Mutations at the interface of a nanobody with a Spo0E-like protein

The target was a Spo0E-like sporulation regulatory protein, or possibly one domain of it: MSSLSIVNKTQEIYPSSLEKIEKKRKQLFHTAKTYGIYAPETLRCSRELDLLIVEFQEKCLSVQIDS

The starting binder was a nanobody of 121 residues: QVQLVESGGGSVQAGGSLRLSCAASGVTFGIKVMGWFRQAPGKQREFVAAILTRIDEPYYADSVKGRFTITRDNAKNTMYLQMDSLKPEDTAVYYCNAVRITPSGEPYEYWGQGTQVTVSS

Here is the predicted structure of the unmutated complex.
């Protein structure tokens, strides 16, 4: 099993939190343009983005503690 | 609770500029939108500009596009409205607005007490 194959399996099983955050940022931009900045859809999307950011921050702290 | 305090209002002649500030304090965690609304005598309160706090993306009413610029200083929890090329039609009380969303998804809306902007011809 090559190093590339191992990396691909890890990325497939454990996708980057940064990729999720960037996807949600783009979704927030589109939602605001479509429904308006104060719309419930936009506010929900912004809350979801915050939750992803908090999850990422918690993951970063966990790695620092373990190392 | 969130407290919003506006400043920077005043009187200017047409073509002049003013910069409004809105400082947020208290439970500011979860503020998703900050914005400016205005109300002229005898009229309904109307949207001016707003900014999505997480991505710093501004949105403007058509009547102010190209003349007003909204920005935010995340470290100070302060929003600014730079108002250029002011017209007598911009005369109003300007209100700061914020929407906070709780972790459970419940929205709360907050308003400042307003700051007067007067533009004389």
């Amino acid at each position: 099993m090559s190093s590339l194959s191992i990396v691909n399996k890890t990325q497939e099983i454990y996708p980057s939190s940064l990729e999720k955050i960037e996807k949600k940022r783009k979704q927030l931009f589109h939602t605001a343009k479509t429904y308006g900045i104060y719309a419930p859809e936009t506010l929900r999307c912004s809350r979801e983005l915050d939750l992803l950011i908090v999850e990422f921050q918690e993951k970063c702290l966990s790695v620092q503690i373990d190392s | 609770q969130v407290q919003l305090v506006e400043s920077g209002g005043g009187s200017v002649q047409a073509g002049g500029s003013l910069r409004l500030s809105c400082a947020a304090s208290g439970v500011t965690f979860g503020i998703k939108v900050m914005g400016w609304f205005r109300q002229a005598p005898g009229k309904q309160r109307e949207f001016v500009a707003a900014i999505l706090t997480r991505i710093d993306e501004p949105y403007y009413a058509d009547s102010v596009k190209g003349r007003f610029t909204i920005t935010r200083d995340n470290a100070k929890n302060t929003m600014y409205l730079q108002m250029d090329s002011l017209k007598p039609e911009d005369t109003a009380v300007y209100y700061c607005n914020a929407v906070r969303i709780t972790p459970s998804g419940e929205p709360y809306e907050y308003w400042g007490q307003g700051t007067q902007v007067t533009v004389s011809s």

The site comprised helical stretches of the target around R25 to K33 and T42 to V54, with I37 and Y38 in the loop between them. The nanobody met it with all three CDRs and with its framework residues F37 and F47. Numbering runs sequentially along each chain and follows no antibody scheme. All structures and effects described here are unverified predictions from a structural model. Each mutant was compared with the template, the best design up to that point, which was initially the starting nanobody.

In the L52F/R54W mutant, the predicted association with the target was weaker than in the template. In CDR2, L52 had rested against the target's L28 and I37, while R54 lay along L49 and I53 and formed a salt bridge with D50. The mutant could not be placed reliably. Added bulk or the lost charge may have been responsible, but the two mutations could not be separated.

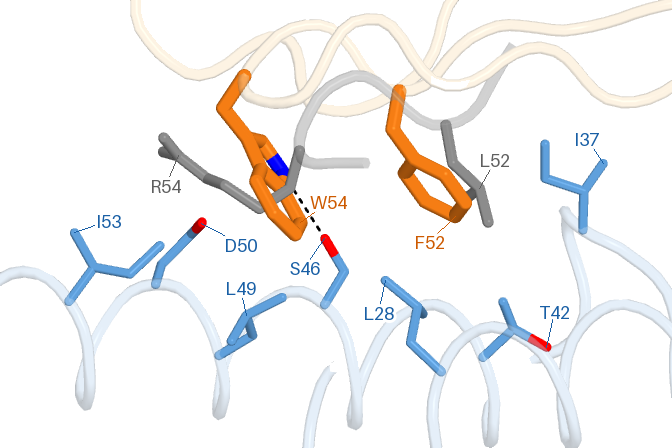
L52F/R54W near target L28, I37, L49 and D50, with old side chains in gray, new ones in orange and target residues in blue. Each close-up shows one of several predicted models, with close polar atoms joined by dashes; the text counts only contacts that most of the models share.

Carrying V33Y, the binder was predicted to be impaired in binding. V33, in CDR1, had sat against I37 and Y38 of the target loop. No dependable binding mode emerged with tyrosine, whose ring was perhaps too large for the space.

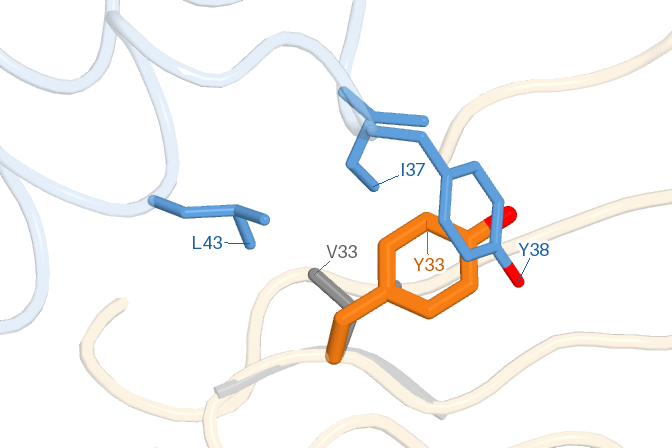
V33Y laid onto the template's pose, beside target I37, Y38 and L43.

With G35M/G105Q, computed binding worsened. G35 in CDR1 had only grazed the target's Y38, as G105 in CDR3 had R47, and the mutant's position was uncertain. Replacing a glycine adds bulk and restricts the backbone, so either mutation could have done harm.

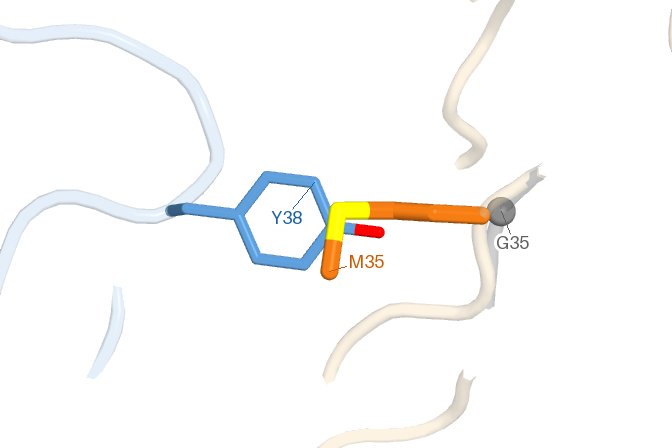
G35M laid onto the template's pose, beside target Y38.

The V33S mutant was modelled as binding more weakly than the template, and its placement was unresolved. Serine is small and polar, and presumably could not replace valine's hydrophobic contact with the target's I37 and Y38. Together with the tyrosine result, this suggested that both size and polarity mattered here.

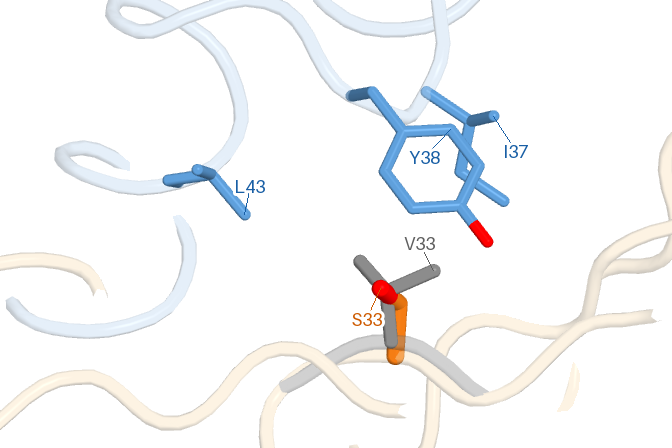
V33S laid onto the template's pose, beside target I37, Y38 and L43.

Bearing N97F, the binder lost predicted affinity. N97, at the base of CDR3, had touched the target's Y38 and formed a hydrogen bond with it. A phenylalanine side chain cannot form that bond and needs more room, and the model found no settled arrangement for the complex.

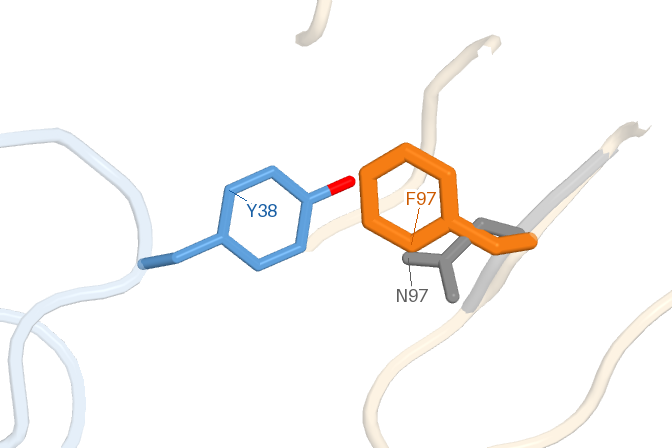
N97F laid onto the template's pose, beside target Y38.

With Y59M, computed binding held at about the same level. Y59 in CDR2 had covered the target's A32, K33 and I37, whereas methionine contacted G36 and I37. A flexible nonpolar chain apparently served about as well as the ring, but without a gain the mutation was not retained.

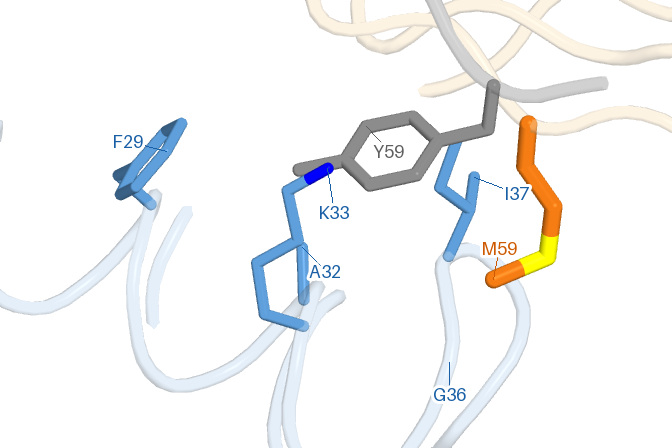
Y59M with target A32, K33, G36 and I37.

In the N97L mutant, predicted binding was weaker than in the template, with no reliable pose. Leucine is much closer to asparagine in size than phenylalanine is, yet it too cannot hydrogen-bond to the target's Y38. The two results suggested that a nonpolar side chain did not suit this position in the template.

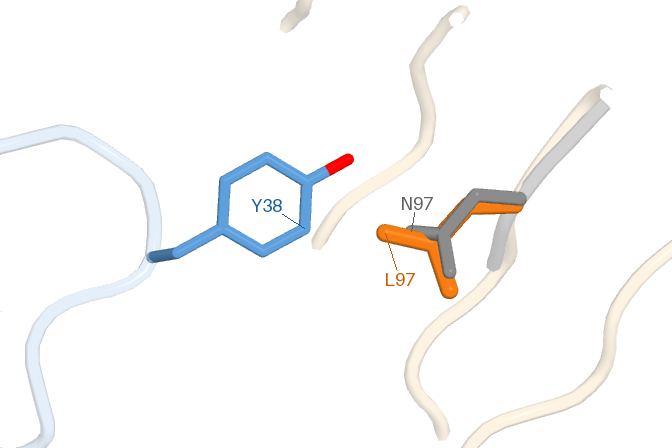
N97L laid onto the template's pose, beside target Y38.

Carrying P103W/S104Q, the binder was expected to bind less well. In CDR3, the backbone of P103 had formed a hydrogen bond with the target's R47, which S104 only brushed. The mutant's contacts could not be established, and this pair alone did not show which mutation was at fault.

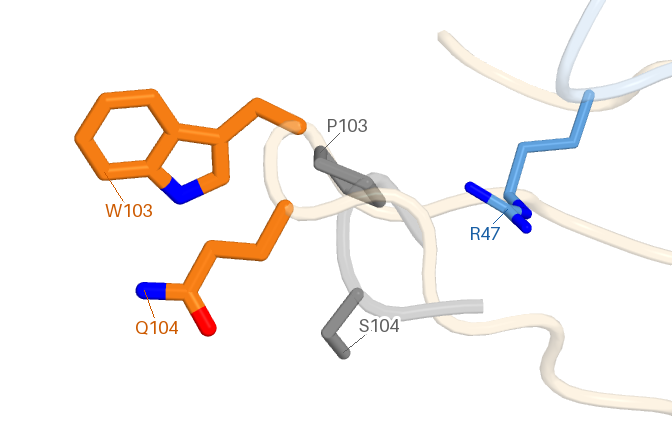
P103W/S104Q beside target R47.

With P103W alone, computed binding worsened, again without a trustworthy pose. Tryptophan was therefore sufficient for a loss. Its large ring may have fitted poorly near the target's R47, or altered the loop that presented the backbone hydrogen bond.

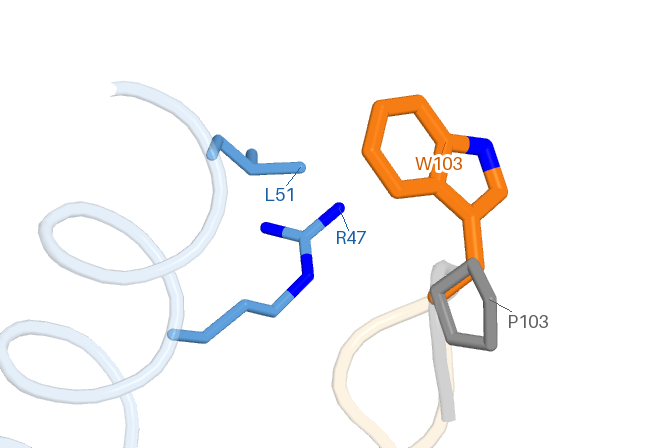
P103W laid onto the template's pose, beside target R47 and L51.

The E57R mutant had a weaker predicted hold on the target than the template. E57, in CDR2, had leaned against the target's F29. No firm placement was obtained with arginine, whose positive charge may have been unwelcome near the target's K33.

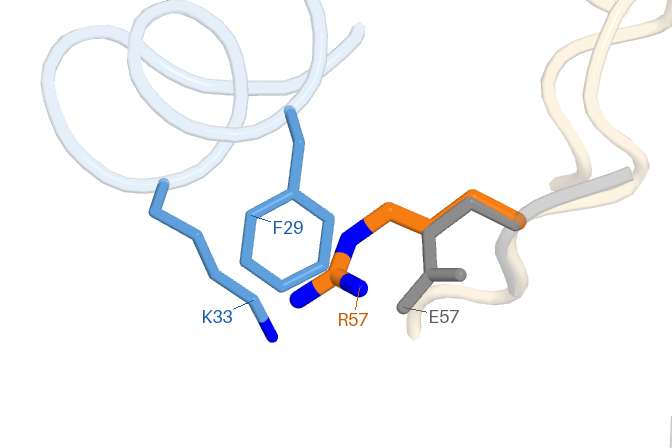
E57R laid onto the template's pose, beside target F29 and K33.

Bearing E57L, the binder was roughly unchanged in predicted binding. Leucine would be a plausible neighbour for the target's F29, and the result hinted that a negative charge was dispensable. The pose was uncertain, however, so this reading remained tentative, and E57 was kept.

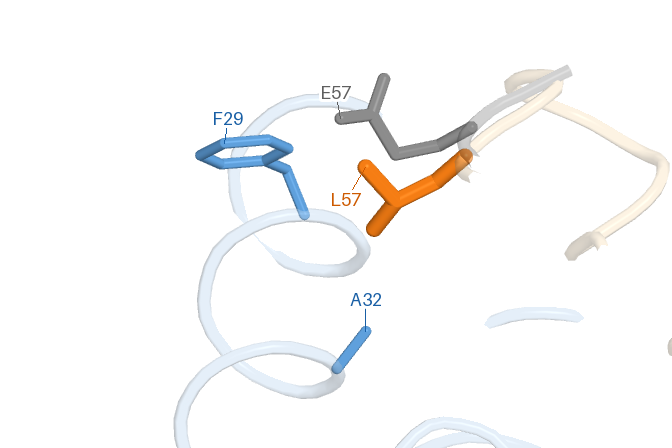
E57L with target F29 and A32.

With R54Q, computed binding improved. Arginine had contacted the target's L49 and I53 and paired with D50. Glutamine instead lay against L28, S46 and L49, and formed hydrogen bonds with D50 and with both the side chain and backbone of S46, with a further backbone hydrogen bond to R25. The binder's K32 meanwhile lost its close contact with S46 and R47. A shorter amide, able both to donate and to accept hydrogen bonds, seemed to fit here well enough to outweigh the lost salt bridge. This mutant became the template.

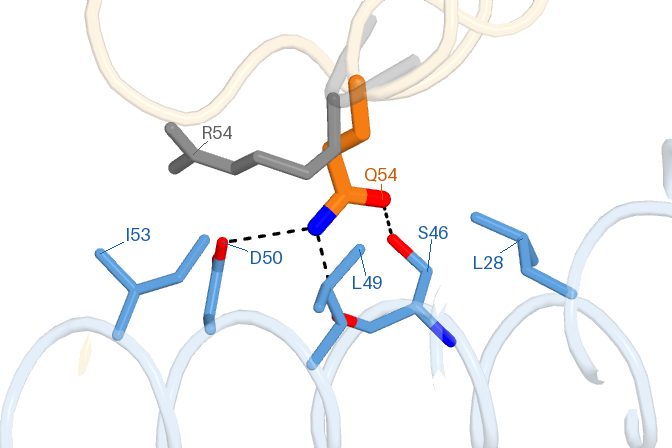
R54Q with target L28, S46, L49, D50 and I53.

In the V33I mutant, predicted binding was stronger than in the new template. Isoleucine met the same target residues as valine, I37 and Y38, while the binder's V99 lost contact with L43. The contacts alone did not explain the gain, though an extra carbon on the same branched shape may have filled the space better. V33I was carried forward with R54Q.

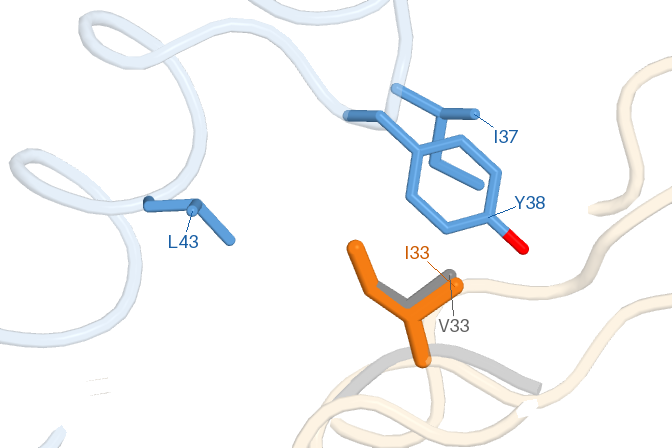
V33I with target I37, Y38 and L43.

Carrying I33G/Q54E, the binder was predicted to be severely impaired, and it had no well-defined position on the target. Glycine removed the side chain that had met the target's I37 and Y38. Glutamate replaced the amide that had bonded to S46 and D50, bringing a negative charge towards that aspartate. Either could plausibly account for the loss.

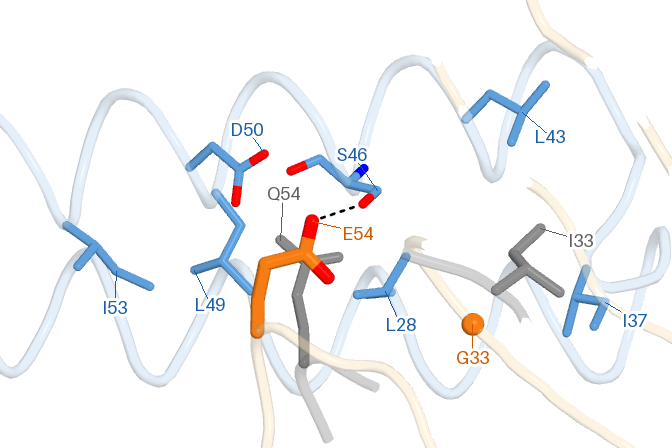
I33G/Q54E with target I37, L43, S46 and D50.

With I33M, computed binding worsened greatly, and the complex could not be modelled reliably. Methionine is hydrophobic and close to isoleucine in volume, but longer and unbranched. Considered with tyrosine and serine, it suggested that the space beside the target's I37 and Y38 favored a compact, β-branched hydrocarbon.

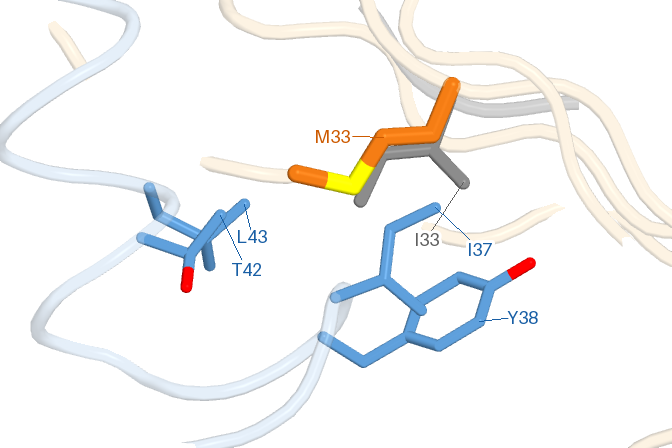
I33M with target I37, Y38, T42 and L43.

The L52Y mutant was modelled as binding far more weakly than the template. In this template, L52 nestled among the target's L28, I37 and T42. Tyrosine gave no stable placement, probably because its ring and hydroxyl could not be accommodated there. The earlier phenylalanine mutant was consistent with this, although it had also carried R54W.

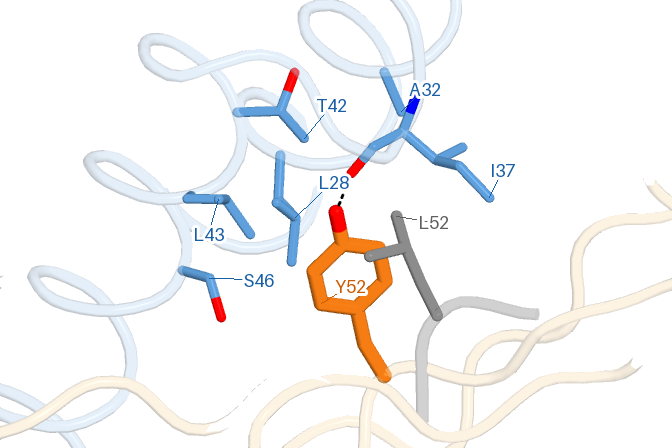
L52Y with target L28, A32, I37 and T42.

Bearing A50P, the binder suffered a large fall in predicted affinity. Proline still touched the target's I37 and Y38, as this CDR2 alanine had, but the binder's F47 and N97 both lost close contact with Y38. Proline constrains the backbone and lacks an amide hydrogen, so it may have distorted the strand and the surface surrounding Y38.

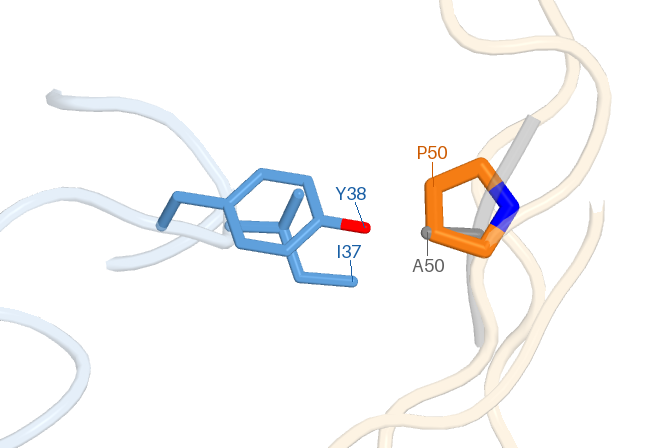
A50P with target I37 and Y38.

With L52N/N97Q, computed binding worsened sharply, and no credible pose remained. Asparagine put a polar group where leucine had met the target's L28, I37 and T42, while glutamine lengthened the side chain that had bonded to Y38. Their separate effects were unknown.

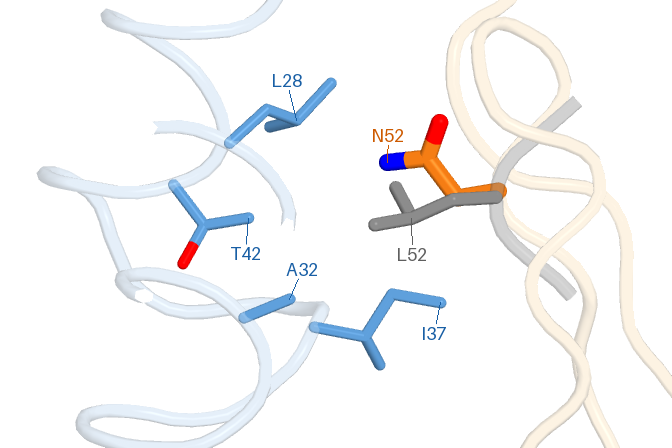
L52N with target L28, A32, I37 and T42.

In the K32N/P103L mutant, predicted binding was stronger than in the template. In CDR1, K32 had formed a salt bridge with the target's D50, whereas asparagine formed hydrogen bonds with S46 and D50. P103 no longer had a steady contact in this template, but leucine made a backbone hydrogen bond with R47 and lay against D50, L51 and V54. Its smaller, more flexible side chain may have settled on the helix where tryptophan could not. The binder's A50 lost contact with I37, and N97 lost its contacts with Y38, showing that this hydrogen bond was not indispensable. Neither mutation could be credited alone, and both were retained.

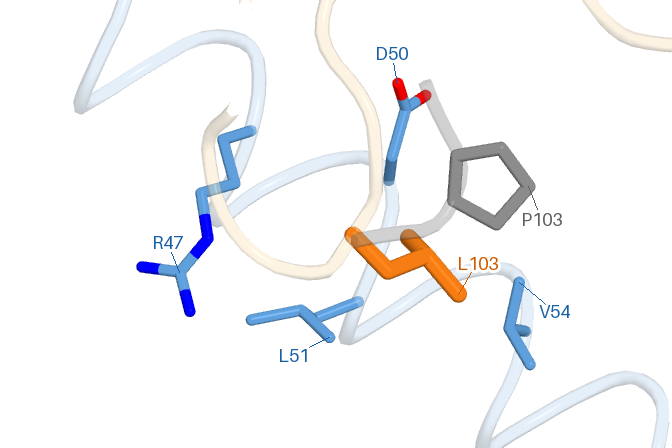
P103L with target R47, D50, L51 and V54.

The best design overall thus carried K32N/V33I/R54Q/P103L. It was predicted to bind far better than the starting nanobody, with a confidently modelled interface: QVQLVESGGGSVQAGGSLRLSCAASGVTFGINIMGWFRQAPGKQREFVAAILTQIDEPYYADSVKGRFTITRDNAKNTMYLQMDSLKPEDTAVYYCNAVRITLSGEPYEYWGQGTQVTVSS

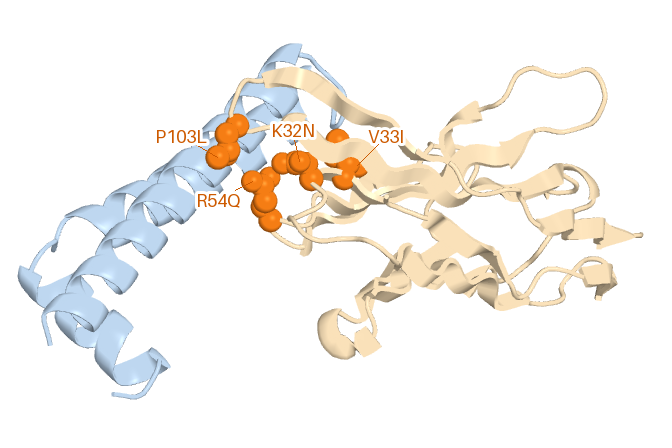
The final complex, with the target in pale blue, the binder in pale orange and the side chains that differ from the start as orange spheres.

Taken together, the predictions favored a closely fitted hydrophobic surface around the target's I37 and Y38. Binder position 33 did best with isoleucine, position 52 with leucine and position 50 with alanine, while F37, F47 and V99 also met Y38. Nearby, the binder's I55 covered the target's R25, L28 and F29, and I101 covered L43 and R47. These two were never varied.

At the target's S46 and D50, the predictions favored neutral amides over the original salt bridges: glutamine at binder position 54 and, with less direct evidence, asparagine at 32. Leucine at 103, tested only alongside that asparagine, extended the hydrophobic contact to the target's L51 and V54. Position 59 tolerated methionine and position 57 possibly leucine, although the retained E57 formed a salt bridge with the target's K33 in the final model.

The predictions argued against aromatic residues at binder positions 33, 52, 97 and 103, serine or methionine at 33, leucine at 97, proline at 50 and arginine at 57. On this target, they favored modestly sized side chains that matched the local shape and polarity over added bulk.